A nanobody against an MmcQ/YjbR family DNA-binding protein

The target, an MmcQ/YjbR family protein from the Terrabacteria group: MSDPATARRLAASLPEAEDQSEPESLAIRLRGKLFAWSYLERVDGTGPRVPQLDVLAVQCAHEEKEALISARPDAFFTTEHYRGYPAVLVRLAEIDDDELRTLLVAAWRMRATKTMARQYADELD

The starting nanobody: QVQLVESGGGLVQAGGSLRLSCAASGFTVSKASVYWYRQAPGKEREWVAAIRRSKGKPEYADSVKGRFTISRDNAKNTVYLQMNSLKPEDTAVYYCYVIRAKFYWGQGTQVTVSA

The predicted pose of the binder on its target:
């Protein structure tokens, strides 16, 4: 079982990660692009967005996103707004830290150059 | 190419035992997080047991604690689930799930426990 503080620590600890989080809103970037961030939800599509600190959005390839949701719908989901976007929504209380780290490293790799991925391969194993 | 192949399932009477195996190829299970999940007909897949890389010791769902034992044999690159004192409610397809650099699921092995 994970939580927002653990998610921030794990994401921010990845090589060259840029932690731009605020107390109630996670935002972690690599090379200026988000790879992990707090999910903001509109309840009815017209209301204000409300932070969901217990839900993390993580950059994720479409095929992997579909596989995760199919296998573990208790932990992974998407919304209408995210349907075509390469990110999966994660209920932090429903996954462990090993699972979360694996997702974050994969998201990091989507933002990394080939040189960076090679340079840090041993550290990220 | 990466494969996880479960085996050891079958039909057994209540009170009996089975040992499930999950043989990995294309990657090593050493330093991996390893899990067993199961899915009964009409139900969602549920967690059964784990050896997490970060903690290293076995963990079990309450419903199987004391009856099931997860283990890892790094030399054979294989994960096991020893299932004792089996009950009809343990009937399910059992899947191994392994995390190293990516998430890997096996194809599943059927366990059927008759009354």
């Amino acid at each position: 079982m994970s939580d927002p503080a653990t998610a921030r620590r794990l994401a921010a600890s990845l090589p060259e990660a840029e932690d731009q989080s605020e107390p109630e809103s996670l935002a972690i970037r690599l090379r200026g692009k988000l790879f992990a961030w707090s999910y903001l939800e509109r309840v009815d599509g017209t209301g204000p967005r409300v932070p969901q600190l217990d839900v993390l959005a993580v950059q994720c390839a479409h095929e992997e996103k579909e596989a995760l949701i199919s296998a573990r719908p208790d932990a992974f989901f998407t919304t209408e707004h995210y349907r075509g976007y390469p990110a999966v929504l994660v209920r932090l209380a429903e996954i462990d830290d090993d699972e979360l780290r694996t997702l974050l490293v994969a998201a990091w790799r989507m933002r990394a150059t080939k040189t960076m991925a090679r340079q840090y391969a041993d550290e990220l194993d | 190419q990466v494969q996880l192949v479960e085996s050891g399932g079958g039909l057994v009477q209540a009170g009996g035992s089975l040992r499930l195996s999950c043989a990995a190829s294309g990657f090593t299970v050493s330093k991996a997080s390893v899990y067993w999940y199961r899915q009964a007909p009409g139900k969602e897949r549920e967690w059964v047991a784990a050896i997490r890389r970060s903690k290293g010791k076995p963990e079990y769902a309450d419903s199987v604690k004391g009856r099931f034992t997860i283990s890892r044999d790094n030399a054979k690159n294989t994960v096991y689930l020893q299932m004792n004192s089996l009950k009809p409610e343990d009937t399910a397809v059992y899947y191994c799930y392994v995390i190293r650099a990516k998430f890997y699921w096996g194809q599943g092995t059927q366990v059927t426990v008759s009354a």

The site combined an acidic stretch of the target (Asp96, Asp98, Glu99) and its terminal Asp125 with a more hydrophobic helical surface (Leu68, Ala71, Thr102, Leu103) bordered by Arg72. Every structure here, and every verdict on whether binding rose, fell or held, was computed rather than measured. Numbering is sequential along each chain, with no antibody scheme. Mutations are always in the binder, and each round started from the working design, the best so far.

Round 1 tried Tyr35→Phe + Arg53→Ser + Arg100→Leu + Phe103→Ser. Tyr35 had hydrogen-bonded to target Asp96, Arg53 to target Asp98 and Asp125. Arg100 had formed a salt bridge with that Asp125, and Phe103 had rested against target Leu68, Glu99, Thr102 and Leu103. What the set did, basically, was cut predicted binding sharply. No reliable pose emerged, perhaps because so many contacting groups went at once.

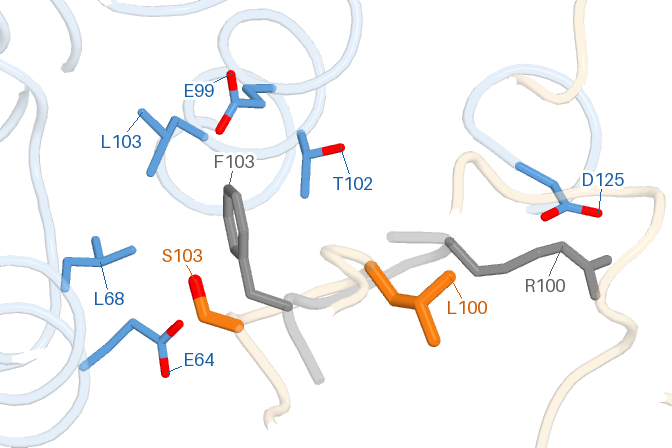
Phe103→Ser and Arg100→Leu, overlaid on the earlier pose near target Leu68, Leu103 and Asp125, with old side chains gray, new ones orange and target residues blue. Here and below, any dashes link polar atoms that lie close in one sampled model; a bond that most other predictions lack is treated as absent in the text.

Round 2 made Ile99→Leu + Ala101→Ser + Lys102→Arg + Phe103→Ile in CDR3, the third binding loop. Ile99 had leaned on target Glu99 and Thr102, next to Phe103, while Ala101 and Lys102 had only grazed the target. The prediction was strongly unfavorable. The complex could not be placed with confidence, and no single mutation could be blamed.

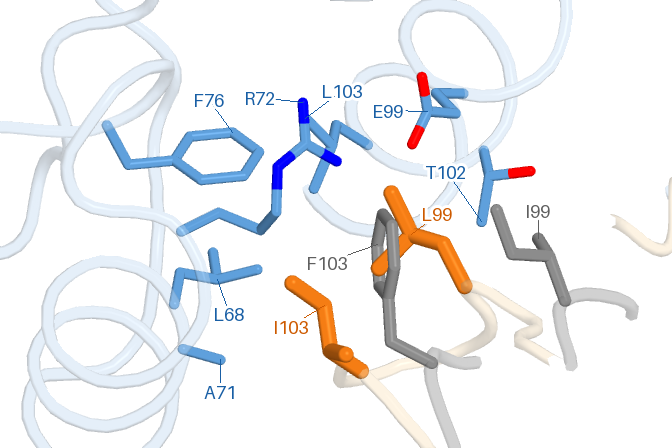
Phe103→Ile and Ile99→Leu beside target Leu68, Glu99, Thr102 and Leu103.

Round 3 tested Tyr97→Asn, where the tyrosine had hydrogen-bonded to target Glu99. Relative to the working design, predicted binding fell steeply, and the pose became uncertain. Asparagine can also donate hydrogen bonds, but it probably lacked the reach.

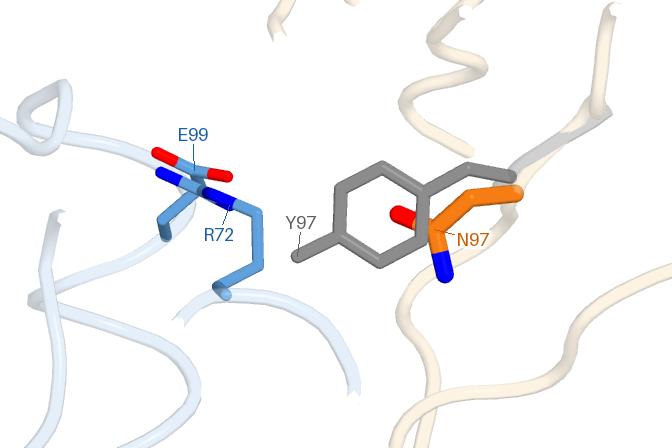
Tyr97→Asn near target Arg72 and Glu99.

Round 4 isolated Tyr35→Phe, keeping the ring that had touched target Asp96 but deleting the hydroxyl bonded to it. This greatly reduced predicted binding and left no dependable pose. The hydroxyl apparently mattered, since a bare ring offers a carboxylate little. This loss alone could have accounted for round 1.

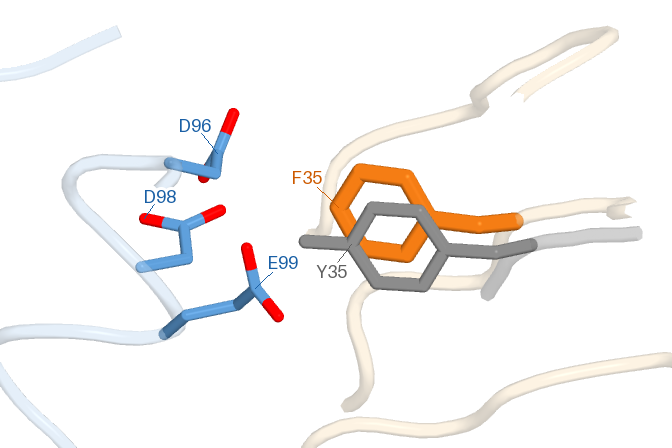
Tyr35→Phe near target Asp96, Asp98 and Glu99.

Round 5 paired Ile99→Leu + Lys102→Ser. The isoleucine had contacted target Glu99 and Thr102, and the lysine had skimmed that threonine. The computed verdict was favorable, and this became the working design. Leu99 lay against target Asp98 and Glu99, while Ser102 brushed target Glu64 and Thr102. Different branching or a shorter neighbor may have seated the loop better, though the contacts did not say which.

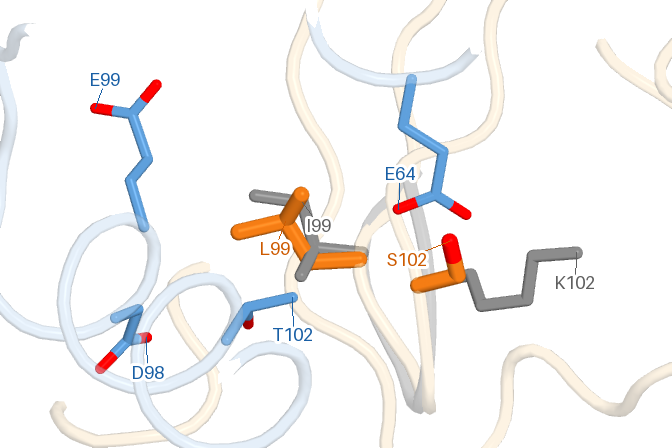
Ile99→Leu and Lys102→Ser with target Glu64, Asp98, Glu99 and Thr102.

Round 6 made Ser102→Tyr, replacing that light touch on target Glu64 and Thr102. Predicted binding dropped far below the working design's, with no trustworthy pose. Flexible lysine had fitted here, so the rigid bulk of the ring was the likely problem.

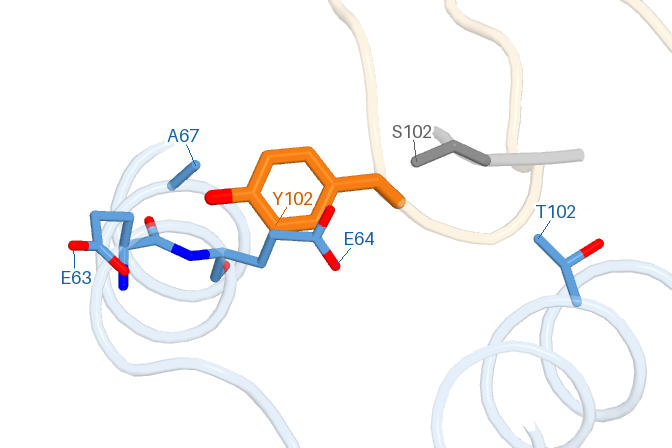
Ser102→Tyr, overlaid on the earlier pose near target Glu63, Glu64 and Ala67.

Round 7 tried Ser33→Asn + Tyr35→Asp + Arg52→Asn + Phe103→Ser. Ser33 had hydrogen-bonded to target Asp98, Tyr35 and Arg52 had held target Asp96, and Phe103 had covered the hydrophobic patch. The effect was a large loss of predicted binding, and no pose was convincing. Removing a positive charge and adding a negative one beside target aspartates plausibly caused repulsion.

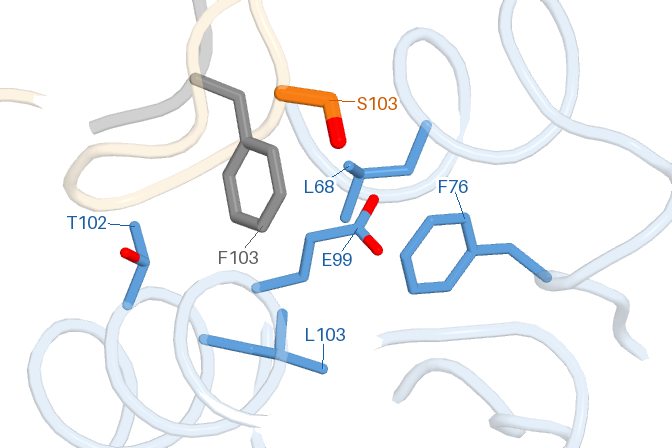
Phe103→Ser, overlaid on the earlier pose near target Leu68, Phe76 and Leu103.

Round 8 combined Ser33→Pro + Ser54→Val + Tyr97→Leu + Phe103→Leu. Both serines had hydrogen-bonded to target Asp98 and Tyr97 to target Glu99, with Phe103 against target Leu68 and Leu103. The modelled result was very unfavorable. The pose was unresolved, possibly because nonpolar replacements left the acids without partners.

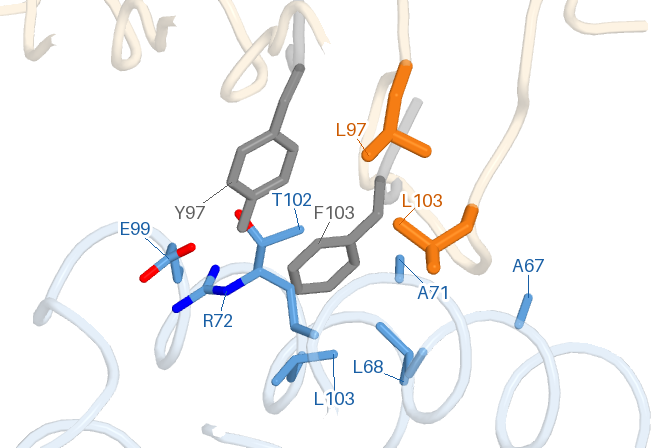
Phe103→Leu and Tyr97→Leu near target Leu68, Arg72, Glu99 and Leu103.

Round 9 made Arg53→Tyr + Phe103→Glu. Arg53 had bonded to target Asp98 and the backbone of Asp125, and Phe103 still lay on the hydrophobic patch. The variant was predicted to bind far less well and gave no credible pose. A carboxylate between target Leu68 and Glu99 would probably be costly, though the arginine's loss may also have counted.

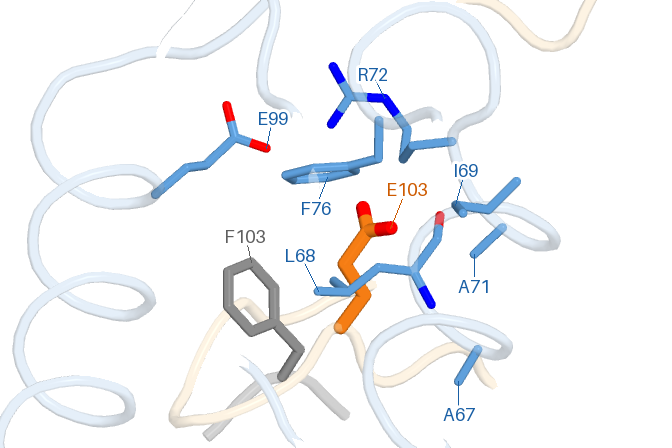
Phe103→Glu, overlaid on the earlier pose near target Leu68, Arg72 and Glu99.

Round 10 tested Phe103→Ala, removing the ring that had contacted target Leu68, Glu99, Thr102 and Leu103. What this did was raise predicted binding, and it was carried forward. The pose shifted, leaving Ala103 in slight contact with target Leu68, Ala71 and Arg72. Binder Arg52 gained a salt bridge to target Asp98, and binder Tyr97 a hydrogen bond to target Arg72. Binder Tyr37 lost that arginine, and binder Arg53 its bond to Asp98.

The ring had seemingly kept the binder from a better fit. Every earlier replacement of Phe103 had come with other mutations, so those rounds had never shown that it was needed.

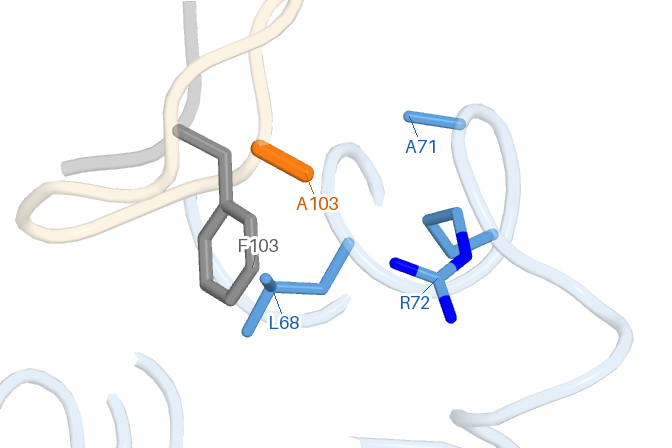
Phe103→Ala, with the old binder overlaid on the new pose, near target Leu68, Ala71 and Arg72.

Round 11 tried Lys31→Asn + Arg100→Lys + Ala101→Ile + Ser102→Gly. Lys31 had grazed target Asp125, and Arg100 target Thr102 and Leu103. Ala101 had touched target Glu64, and Ser102 now hydrogen-bonded to the backbone of target Glu64 and Leu68. The prediction was heavily unfavorable. Ile101 still met Glu64 and Lys100 skimmed Thr102, but Asn31 made no lasting contact and Gly102 lost the serine's bonds, a likely part of the cost.

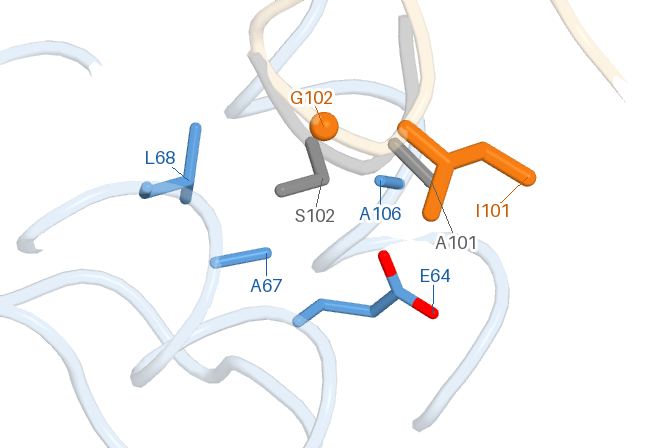
Ala101→Ile and Ser102→Gly beside target Glu64, Ala67 and Leu68.

Round 12 made Lys31→Val + Ser33→Asn + Arg100→Met + Ser102→Lys. Lys31 and Arg100 had touched the target only lightly, whereas Ser33 had bonded to target Asp98 and Ser102 to the target's backbone. Predicted binding was lower than the working design's. Lys102 formed a salt bridge with target Glu63, and binder Arg53 one with target Asp125. These apparently did not repay the loss of both serines' hydrogen bonds and of binder Leu99's contact with target Phe76 and Thr102.

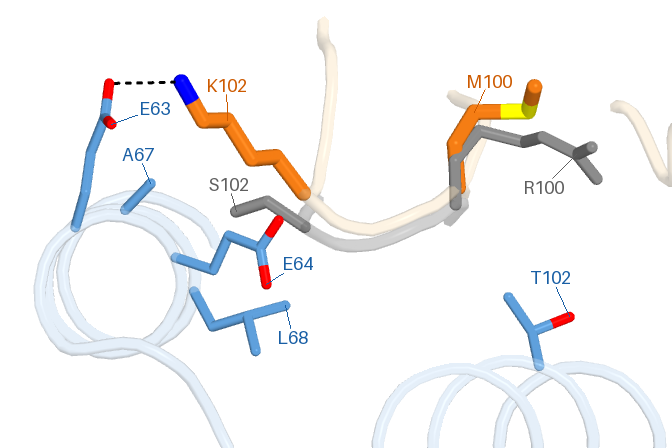
Ser102→Lys and Arg100→Met near target Glu63, Glu64 and Thr102.

Round 13 combined Tyr35→Thr + Arg52→Tyr + Tyr97→Trp + Ser102→Arg. Tyr35 had bonded to target Asp96, Arg52 to target Asp96 and Asp98, Tyr97 to target Arg72 and Glu99, and Ser102 to the target's backbone. Together they reduced predicted binding. Trp97 kept a bond to Glu99 and Arg102 paired with target Glu64, but Thr35 hardly reached Asp96 and Tyr52 could form no salt bridge. A looser hold on the aspartates probably contributed.

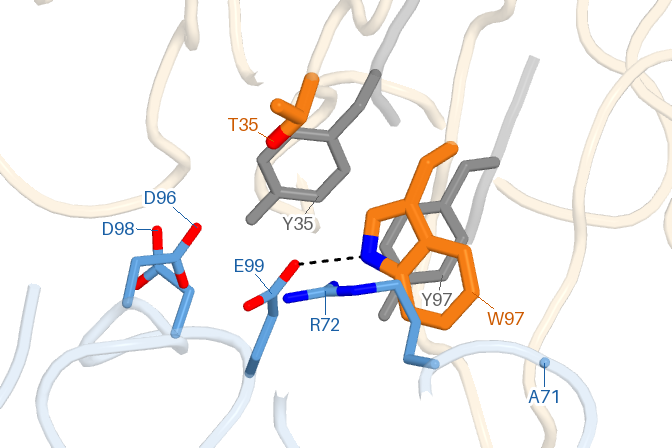
Tyr97→Trp and Tyr35→Thr near target Arg72, Asp96 and Glu99.

Round 14 tried Ser33→Thr + Lys55→Glu + Ser102→Arg + Ala103→Val. Ser33 had bonded to target Asp98, Lys55 had no regular partner, Ser102 had held the target's backbone, and Ala103 had brushed target Leu68, Ala71 and Arg72. The computed outcome was far worse. Thr33 kept its bond, and Arg102 paired with target Glu63 and Glu64. Val103 pressed against target Ala71 and Arg72 while binder Trp105 lost its hold on Ala71, suggesting that even valine crowded this spot.

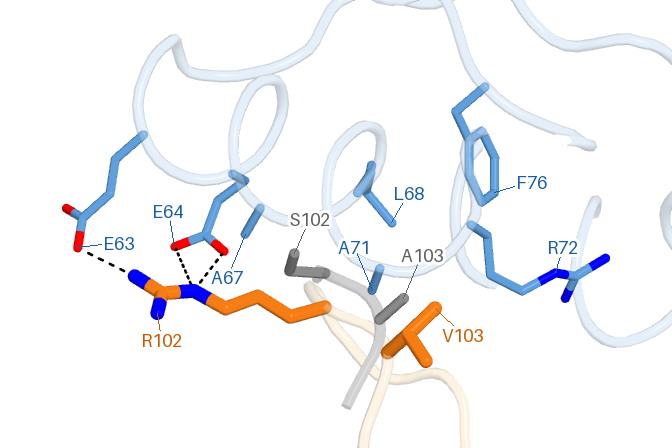
Ser102→Arg and Ala103→Val near target Glu63, Glu64, Ala71 and Arg72.

Round 15 made Ser33→Lys + Arg52→Lys + Pro58→Thr + Ala101→Ser. Ser33 had bonded to target Asp98, Arg52 had bridged to target Asp96 and Asp98, Pro58 had no steady contact, and Ala101 had touched target Glu64. Predicted binding improved, making this the working design. Lys33 formed salt bridges with both aspartates, Lys52 kept the one to Asp98, and Ser101 added a hydrogen bond to Glu64. Better pairing with the acids probably outweighed binder Glu59 coming close to Asp98, though no mutation was isolated.

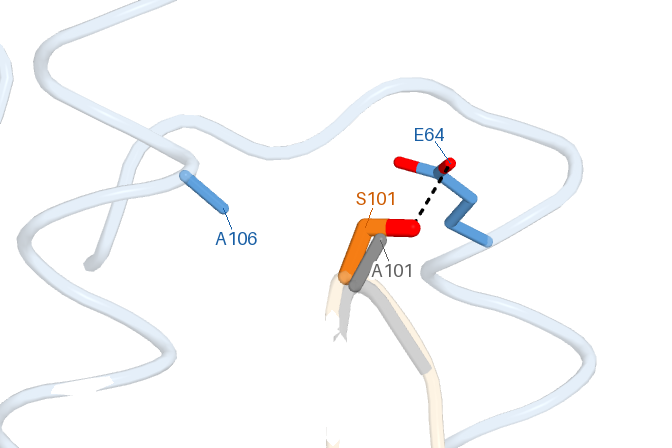
Ala101→Ser with target Glu64 and Ala106.

Round 16 tried Lys33→Thr + Val34→Met + Lys57→Ser + Ser101→Phe. Lys33 had paired with target Asp96 and Asp98, Ser101 had bonded to target Glu64, and the others had no stable contact. The changes weakened predicted binding. Thr33 hydrogen-bonded to Asp98 without any salt bridge, Phe101 only grazed the target, and binder Ser102 lost its grip on Glu64. Either set of lost polar contacts could have been responsible.

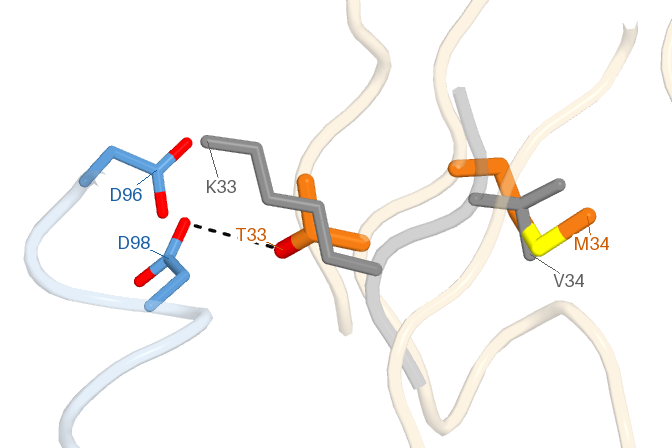
Lys33→Thr and Val34→Met near target Asp96 and Asp98.

Round 17 paired Lys52→Arg + Leu99→Tyr. Lys52 had bridged to target Asp98, and Leu99 had nestled among target Phe76, Glu99, Thr102 and Leu103. The prediction was strongly unfavorable, with no reliable pose. Arginine had served at position 52 before, although never alongside Lys33, so an oversized, polar tyrosine was the likelier cause.

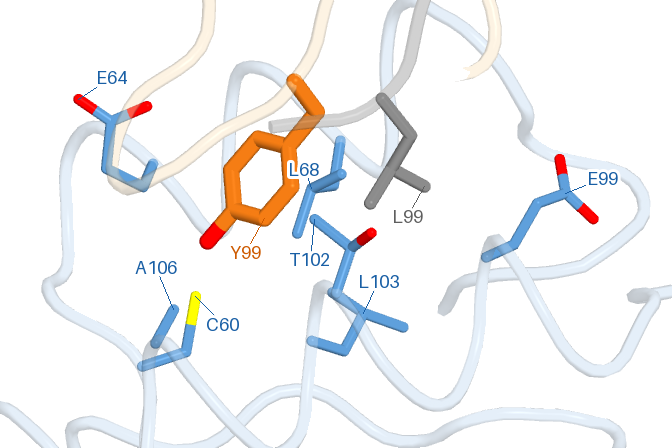
Leu99→Tyr among target Leu68, Glu99, Thr102 and Leu103.

The best design overall came from round 15 and carried the mutations of rounds 5, 10 and 15. It had a confidently modelled interface and was predicted to bind far better than the start.

Its sequence: QVQLVESGGGLVQAGGSLRLSCAASGFTVSKAKVYWYRQAPGKEREWVAAIKRSKGKTEYADSVKGRFTISRDNAKNTVYLQMNSLKPEDTAVYYCYVLRSSAYWGQGTQVTVSA

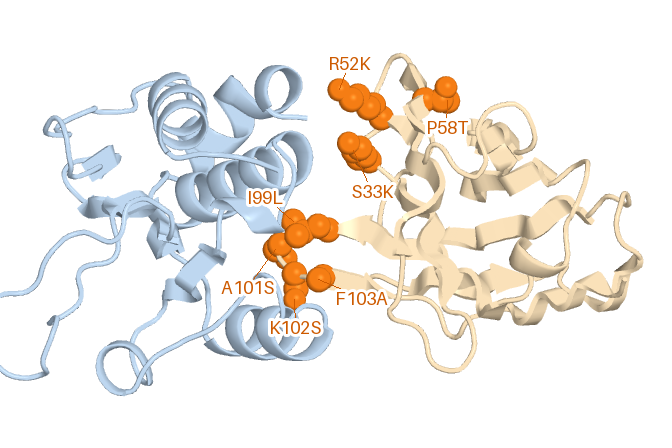
The whole final complex, with the target pale blue, the binder pale orange and side chains that differ from the start as orange spheres.

The predictions favored positive charges and hydrogen-bond donors facing the target's acids: binder Lys33 and Lys52 at Asp96 and Asp98, and binder Lys31 at Asp125. Single mutations most directly supported keeping binder Tyr35, for target Asp96, and binder Tyr97, for target Glu99 and Arg72. Along the helical surface, the models favored compact binder residues: leucine at 99, serines at 101 and 102 bonding around target Glu64, and alanine at 103, with Trp105 lying against target Ala71 and Arg72. They argued against stripping donors from the acidic patch, adding negative charge beside it, or putting bulky side chains at binder positions 99 and 101 to 103, even where those offered new salt bridges.